Shaping a Minibinder Against a DUF86 Protein

An arginine stands out on one helix of the target, a DUF86 domain-containing protein from Sphingomonas. It offers a positive charge, hydrogen bond donors and a long carbon stem, all beside a patch of nonpolar side chains. A helical minibinder of 63 residues is modelled against this site.

Target sequence: MKSSDATDLDRCELILELIAHVERRLGSKSEAEFLNDKDEIDLTAFRLSAIGETSNKLSAALRERHPGIYAMRNIIAHDYSTLEAALVWRAATERLNHLKSVCATEIGRRSQ

Starting binder sequence: NLTDEERFRNLVFRVLKKKREAGELKSKENVKEVLRDLKNFAIWIGMSDEIINFISELEKEYD

The predicted pose of the binder on its target:
């Protein structure tokens, strides 16, 4: 049975796509610019929520291969993240690299 | 200027206040679920052990 592997790969691809969107939008912004852009804060918080929810559904087998993937039970209702924009910035710019690396590794592993 | 830790403490209380105003905190378990979600968020964004322990201690008040 390979449905969990195929599902994990679909989820990793979605996570990478969402991360790429966050990076594309924020890569040329300062924190000050971000904190003053309500629409960007909301969009980023939405994408972080989707990343966290998708990551939370990754299989136990995948998590066992990658100690330190945190089950990100996503609590970012839209309202939470807009109240603390500096924390959204921190998550979006400082906390996605490990998950990005794991997802890239898992996609590469399957294709071999 | 607030530290990220002070911001997170403020976030915890604002979330609880907002949920209470929305009528979503009807039981101790409702509160604990929100606190667990906030703790997971704190861990994910790399908040200090001080913040994680603060949330855990607050959670115990609803045991």
């Amino acid at each position: 049975m390979k449905s969990s592997d195929a599902t994990d790969l679909d989820r990793c691809e979605l996570i990478l796509e969402l991360i790429a969107h966050v990076e594309r939008r924020l890569g040329s912004k300062s924190e000050a610019e971000f904190l003053n852009d309500k629409d960007e804060i909301d969009l980023t918080a939405f994408r972080l929520s989707a990343i966290g929810e998708t990551s939370n559904k990754l299989s136990a087998a995948l998590r066992e291969r990658h100690p330190g993937i945190y089950a990100m039970r996503n609590i970012i209702a839209h309202d939470y993240s807009t109240l603390e924009a500096a924390l959204v910035w921190r998550a979006a710019t400082e906390r996605l690299n490990h998950l990005k690396s794991v997802c890239a590794t898992e996609i590469g592993r399957r294709s071999q | 200027n607030l530290t990220d830790e002070e911001r997170f403490r403020n976030l915890v209380f604002r979330v609880l206040k907002k949920k209470r105003e929305a009528g979503e905190l009807k039981s101790k378990e409702n509160v604990k679920e929100v606190l667990r979600d906030l703790k997971n968020f704190a861990i994910w964004i790399g908040m200090s052990d001080e913040i994680i322990n603060f949330i855990s201690e607050l959670e115990k008040e609803y045991d």

All structures and binding changes described here are computational predictions, not experimental observations. Each step makes one or more swaps in the parent, the best design so far.

The first step is K19A/W44F. The binder's Lys19 has no stable partner, while Trp44, on its second helix, rests against target Leu48, Met72 and Leu96. Binding is evaluated for the pair, which is predicted to hurt it. The variant cannot be placed reliably, and the parent stays. A smaller ring may cover the nonpolar patch less well, though either swap could be responsible.

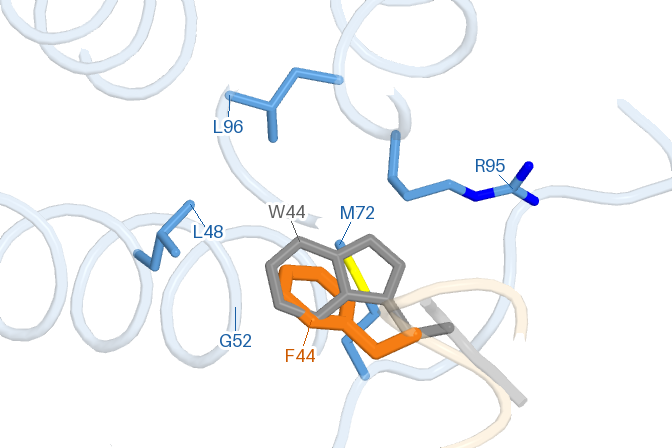
W44F overlaid on the parent's pose near target Leu48, Met72 and Leu96, with the old side chain gray, the new one orange and target residues blue. These views use one predicted model apiece and draw its polar contacts as dashes; a bond that most other predictions lack is treated as absent in the text.

Next comes D4T/L38M/F41L. Binder Asp4 touches target Leu87 and forms a salt bridge with the site's arginine, Arg90. Leu38 meets target Tyr80, and Phe41 meets target Ile75 and Ile76. As a result of these swaps, predicted affinity decreases, and they are dropped. No dependable bound structure emerges, but losing a charge pair or an aromatic ring could explain the decline.

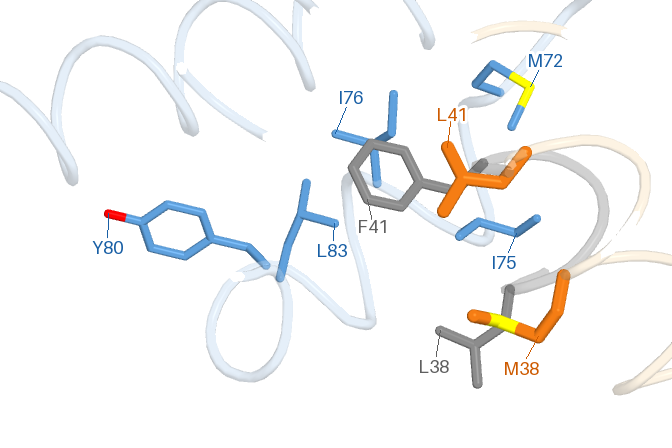
F41L and L38M near target Ile75, Ile76 and Tyr80.

In L11M/I45L, the outgoing Leu11 lies against target Tyr80 and Glu84, while Ile45 touches target Leu87 and Ala91 and bonds to Arg90 through its backbone. For this pair, modelled binding is higher, and the variant becomes the parent. Met11 contacts target Leu83 and Leu87, and Leu45 adds packing against Arg90. Binder Arg14 and Lys18 also gain hydrogen bonds to the target's Thr82 backbone and Ser81, respectively. The reshaped nonpolar side chains probably seat the helices better together.

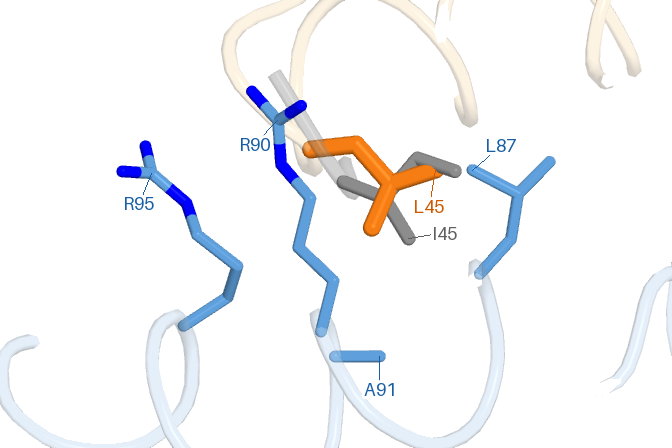
I45L beside target Leu87, Arg90 and Ala91.

F8V/M47D alters Phe8, which leans on target Leu87, and the loop residue Met47, which grazes target Arg90. Once it is made, the computed interaction is severely undermined, so the parent is retained. The binder's position becomes uncertain. Valine may be too short to reach Leu87, or the loop may tolerate a charge poorly.

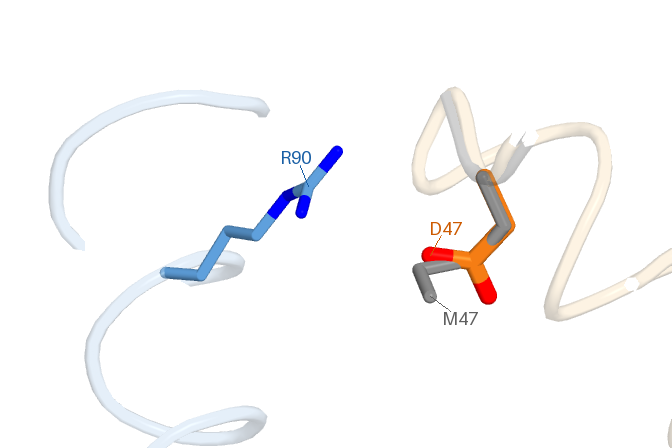
M47D overlaid on the parent's pose beside target Arg90.

The single swap R7H replaces an arginine lying against target Glu84 and Ala86. The variant's predicted interaction gains strength over the parent, and His7 is carried forward. It keeps both contacts, hydrogen bonds to Glu84 and reaches target Leu87. A compact ring with polar nitrogens seems suited to this border between acidic and nonpolar surface.

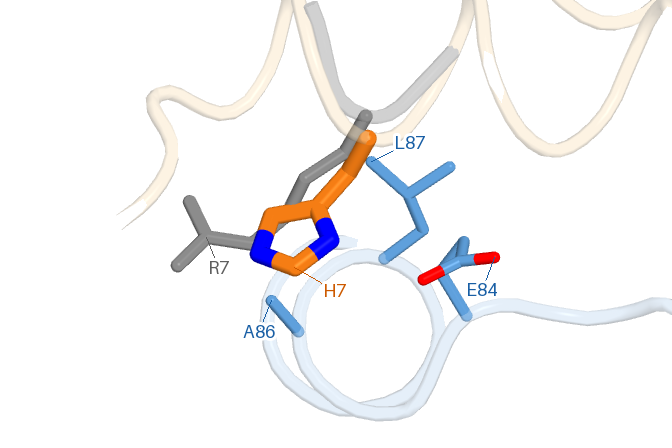
R7H with target Glu84, Ala86 and Leu87.

I43V/L45N/M47G follows. Ile43 has no lasting contact, and Met47 skims target Arg90. Leu45 touches target Leu87 and Ala91, with backbone bonds to Arg90 and Arg95. When binding is evaluated, the trio is predicted to hurt it badly and is discarded. No clear placement results. Asparagine likely suits the nonpolar patch poorly, and glycine may loosen the loop.

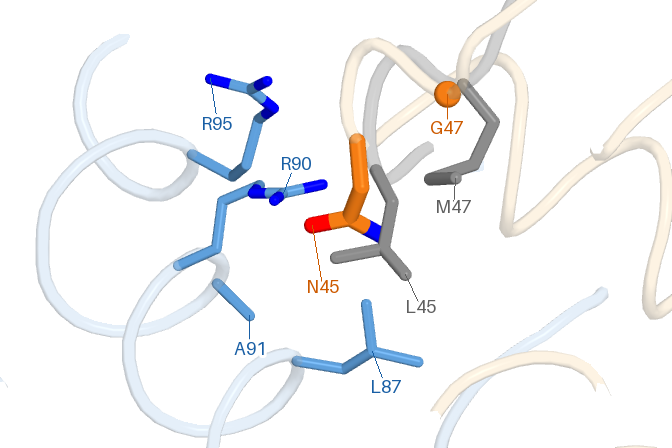
L45N and M47G near target Leu87, Arg90, Ala91 and Arg95.

Before V15N/F41W, Val15 contacts target Ile75 and Thr82, and Phe41 sits against target Met72 and Leu83. As a result of the swaps, expected affinity decreases sharply, and neither is kept. With no trustworthy structure to inspect, crowding by tryptophan and burial of a polar asparagine are both plausible causes.

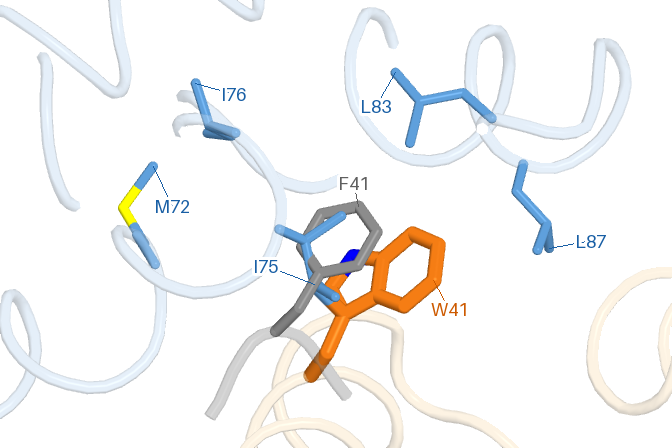
F41W among target Met72, Ile75 and Leu83.

F41V changes only that phenylalanine, the neighbor of target Met72 and Leu83. For this swap, predicted binding is far lower, and the parent stands. The variant finds no convincing orientation. Here the loss belongs to one position, probably because valine cannot fill the space the ring occupies.

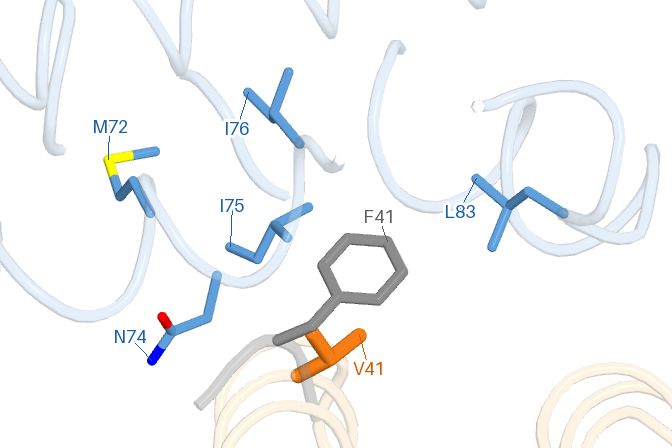
F41V among target Met72, Ile75 and Leu83.

D4F/K18V/F41V combines that swap with two others. Asp4 pairs with target Arg90, while Lys18 pairs with target Asp79 and hydrogen bonds to Ser81. Once all three are made, the modelled interaction is greatly undermined, and the set is dropped. Its contacts cannot be assigned. F41V alone could account for the result, so little is learned about the other two.

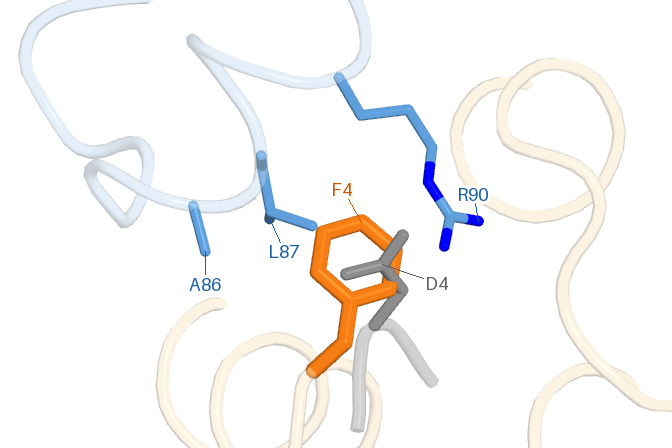
D4F beside target Ala86, Leu87 and Arg90.

R14A/W44Q replaces Arg14, which brushes target Ser81, Thr82 and Glu84, and Trp44, which now nestles among target Met72, Ala91, Arg95 and Leu96. The variant's computed interaction loses much strength against the parent, which stays. No reliable complex forms in the model. Glutamine presumably cannot replace tryptophan's broad nonpolar face, although the alanine may contribute.

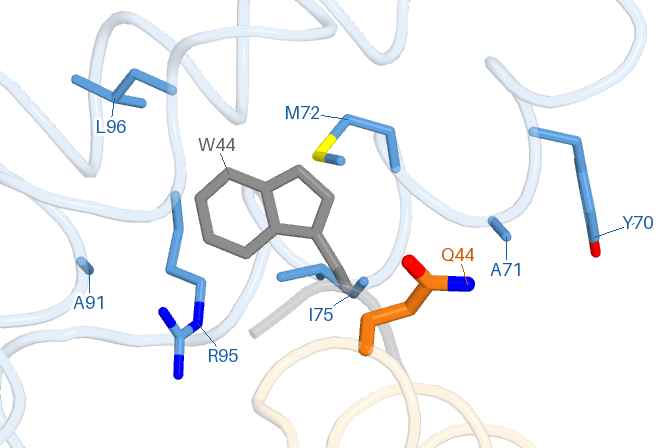
W44Q among target Met72, Ala91, Arg95 and Leu96.

D4L/R14K removes Asp4's salt bridge to target Arg90 and changes Arg14, loosely engaged near target Glu84. Binding is evaluated for the pair, which is predicted to help it, and both swaps enter the parent. Leu4 lies against target Ala86, Leu87 and Arg90, while Lys14 touches target Thr82 and forms a salt bridge with Glu84. Binder Asn10 also reaches Glu84, and Trp44 reaches target Ala71. The added packing and new charge pair apparently outweigh the lost bridge.

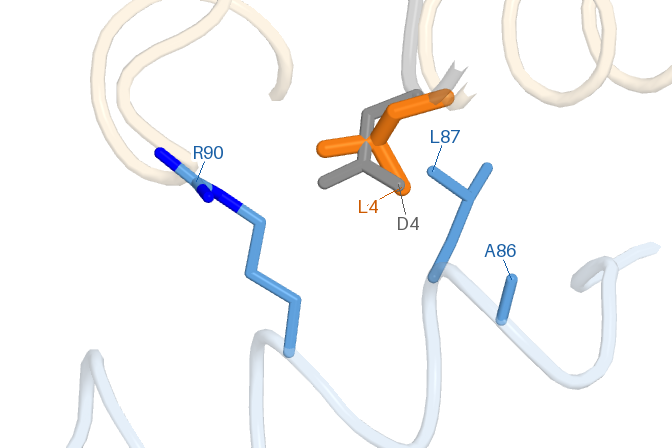
D4L beside target Ala86, Leu87 and Arg90.

K18N/L45V/G46Y involves Lys18, bonded to target Asp79 and Ser81, Leu45, set against target Leu87, Arg90 and Ala91, and Gly46, whose backbone bonds to Arg90. As a result of these swaps, predicted affinity decreases steeply, and none is kept. Asn18 only grazes Asp79, Val45 keeps its backbone bond but packs against Leu87 alone, and Tyr46 loses the bond to Arg90. The shorter side chains probably lack reach, and the loop may need glycine's flexibility.

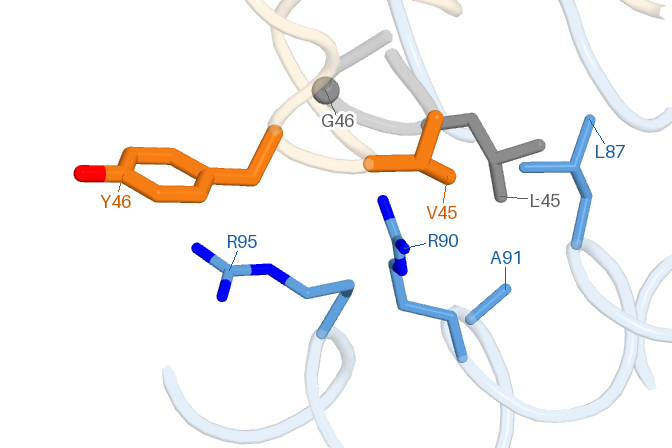
L45V and G46Y near target Leu87, Arg90, Ala91 and Arg95.

V15Y/K18R enlarges Val15, which touches target Thr82, and Lys18, the partner of target Asp79 and Ser81. For this pair, computed binding is much lower, leaving the parent in place. Tyr15 adds contact with target Ile75. Arg18 keeps the salt bridge but lacks the Ser81 bond, and binder Leu45 stops packing against target Arg90. The added bulk may shift the binder, though these modest changes hardly explain so large a loss.

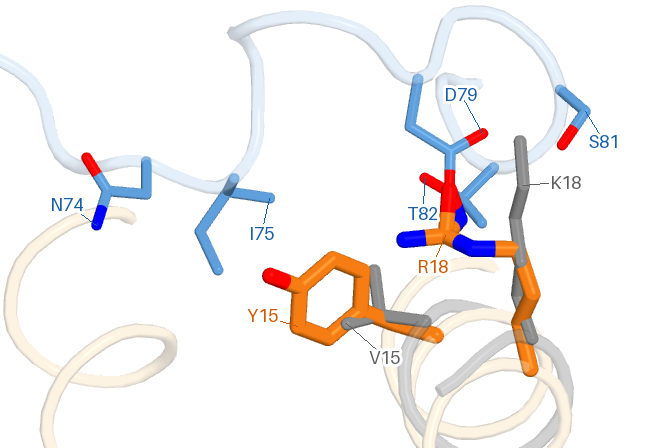
K18R and V15Y near target Ile75, Asp79, Ser81 and Thr82.

In N10L/K19N/L45I, the outgoing Asn10 touches target Glu84, Lys19 skims target His78, and Leu45 meets target Leu87, Arg90 and Ala91. Once the swaps are made, the predicted interaction is heavily undermined, and they are discarded. Leu10 and Ile45 keep their predecessors' partners, while binder His7 loses target Leu87. The contacts leave the size of the drop unexplained.

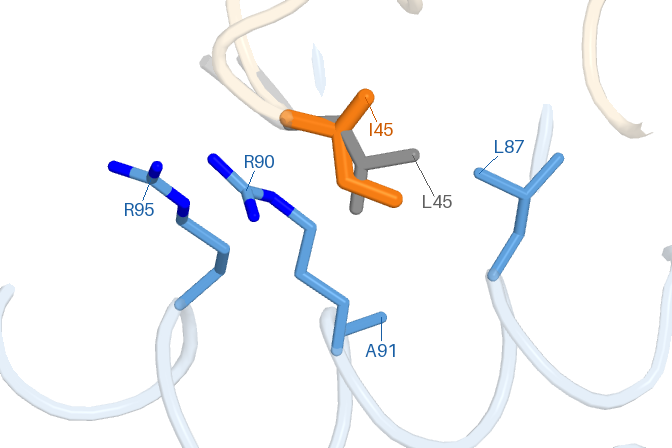
L45I beside target Leu87, Arg90, Ala91 and Arg95.

N40E changes an asparagine in faint contact with target Ala71 and Asn74. The variant's modelled interaction keeps roughly the strength of the parent, and the swap is not adopted. Glu40 merely brushes target Tyr70 and Arg73, suggesting a position too peripheral to matter much.

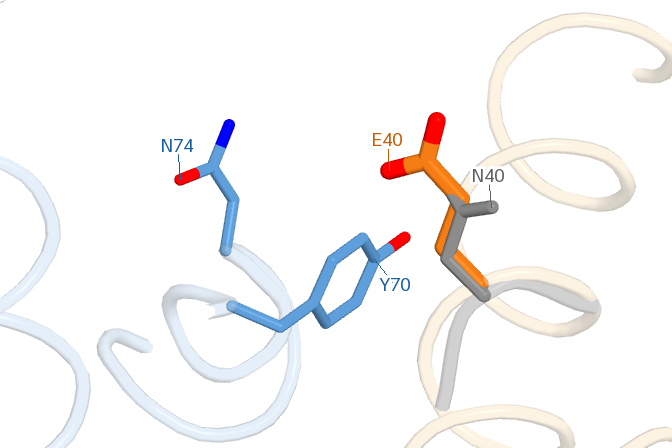
N40E near target Tyr70 and Asn74.

E5D/D37N/F54W alters Asp37, which lightly touches target Asn74 and His78, and two residues with no persistent target contact. On evaluation, the trio is predicted to help binding, and it is kept. Asn37 settles against Asn74, binder Lys18 gains contact with target Thr82, and Asp5 and Trp54 remain unengaged. A neutral amide may approach the target more easily than an acid, but the other swaps could act indirectly.

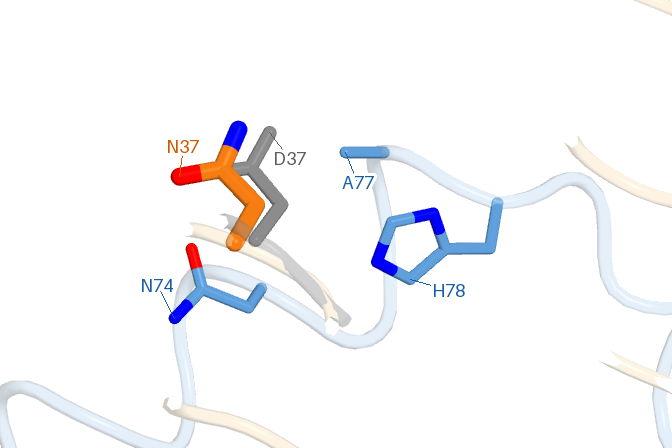
D37N near target Asn74, Ala77 and His78.

This variant is the best design overall and is predicted to bind far better than the start. It carries D4L/E5D/R7H/L11M/R14K/D37N/I45L/F54W.

Final binder sequence: NLTLDEHFRNMVFKVLKKKREAGELKSKENVKEVLRNLKNFAIWLGMSDEIINWISELEKEYD

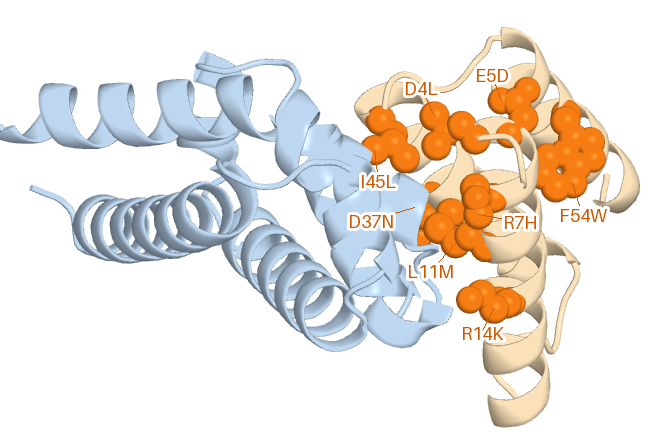
The final complex, with the target pale blue, the binder pale orange and side chains that differ from the start shown as orange spheres.

The predictions favor a nonpolar center on the binder's second helix: Phe41 against target Ile75 and Leu83, Trp44 across the patch around target Met72 and Leu96, and Leu45 against target Leu87, Arg90 and Ala91. The backbones of binder Leu45 and Gly46 hold Arg90 by hydrogen bonds, and a neutral Asn37 meets target Asn74.

On the first helix, they favor nonpolar residues at 4, 8 and 11 around target Leu87 and a small one at 15. Polar partners complete the edge, with histidine at 7 and lysine at 14 for target Glu84, and lysine at 18 for target Asp79 and Ser81.

They disfavor valine at binder position 41, which, like the benefit of His7, is shown by a single swap. Combined swaps argue more tentatively against other replacements at 41, smaller residues at 44, polar or beta-branched residues at 45, bulk at 15 or 46, and giving up Lys18.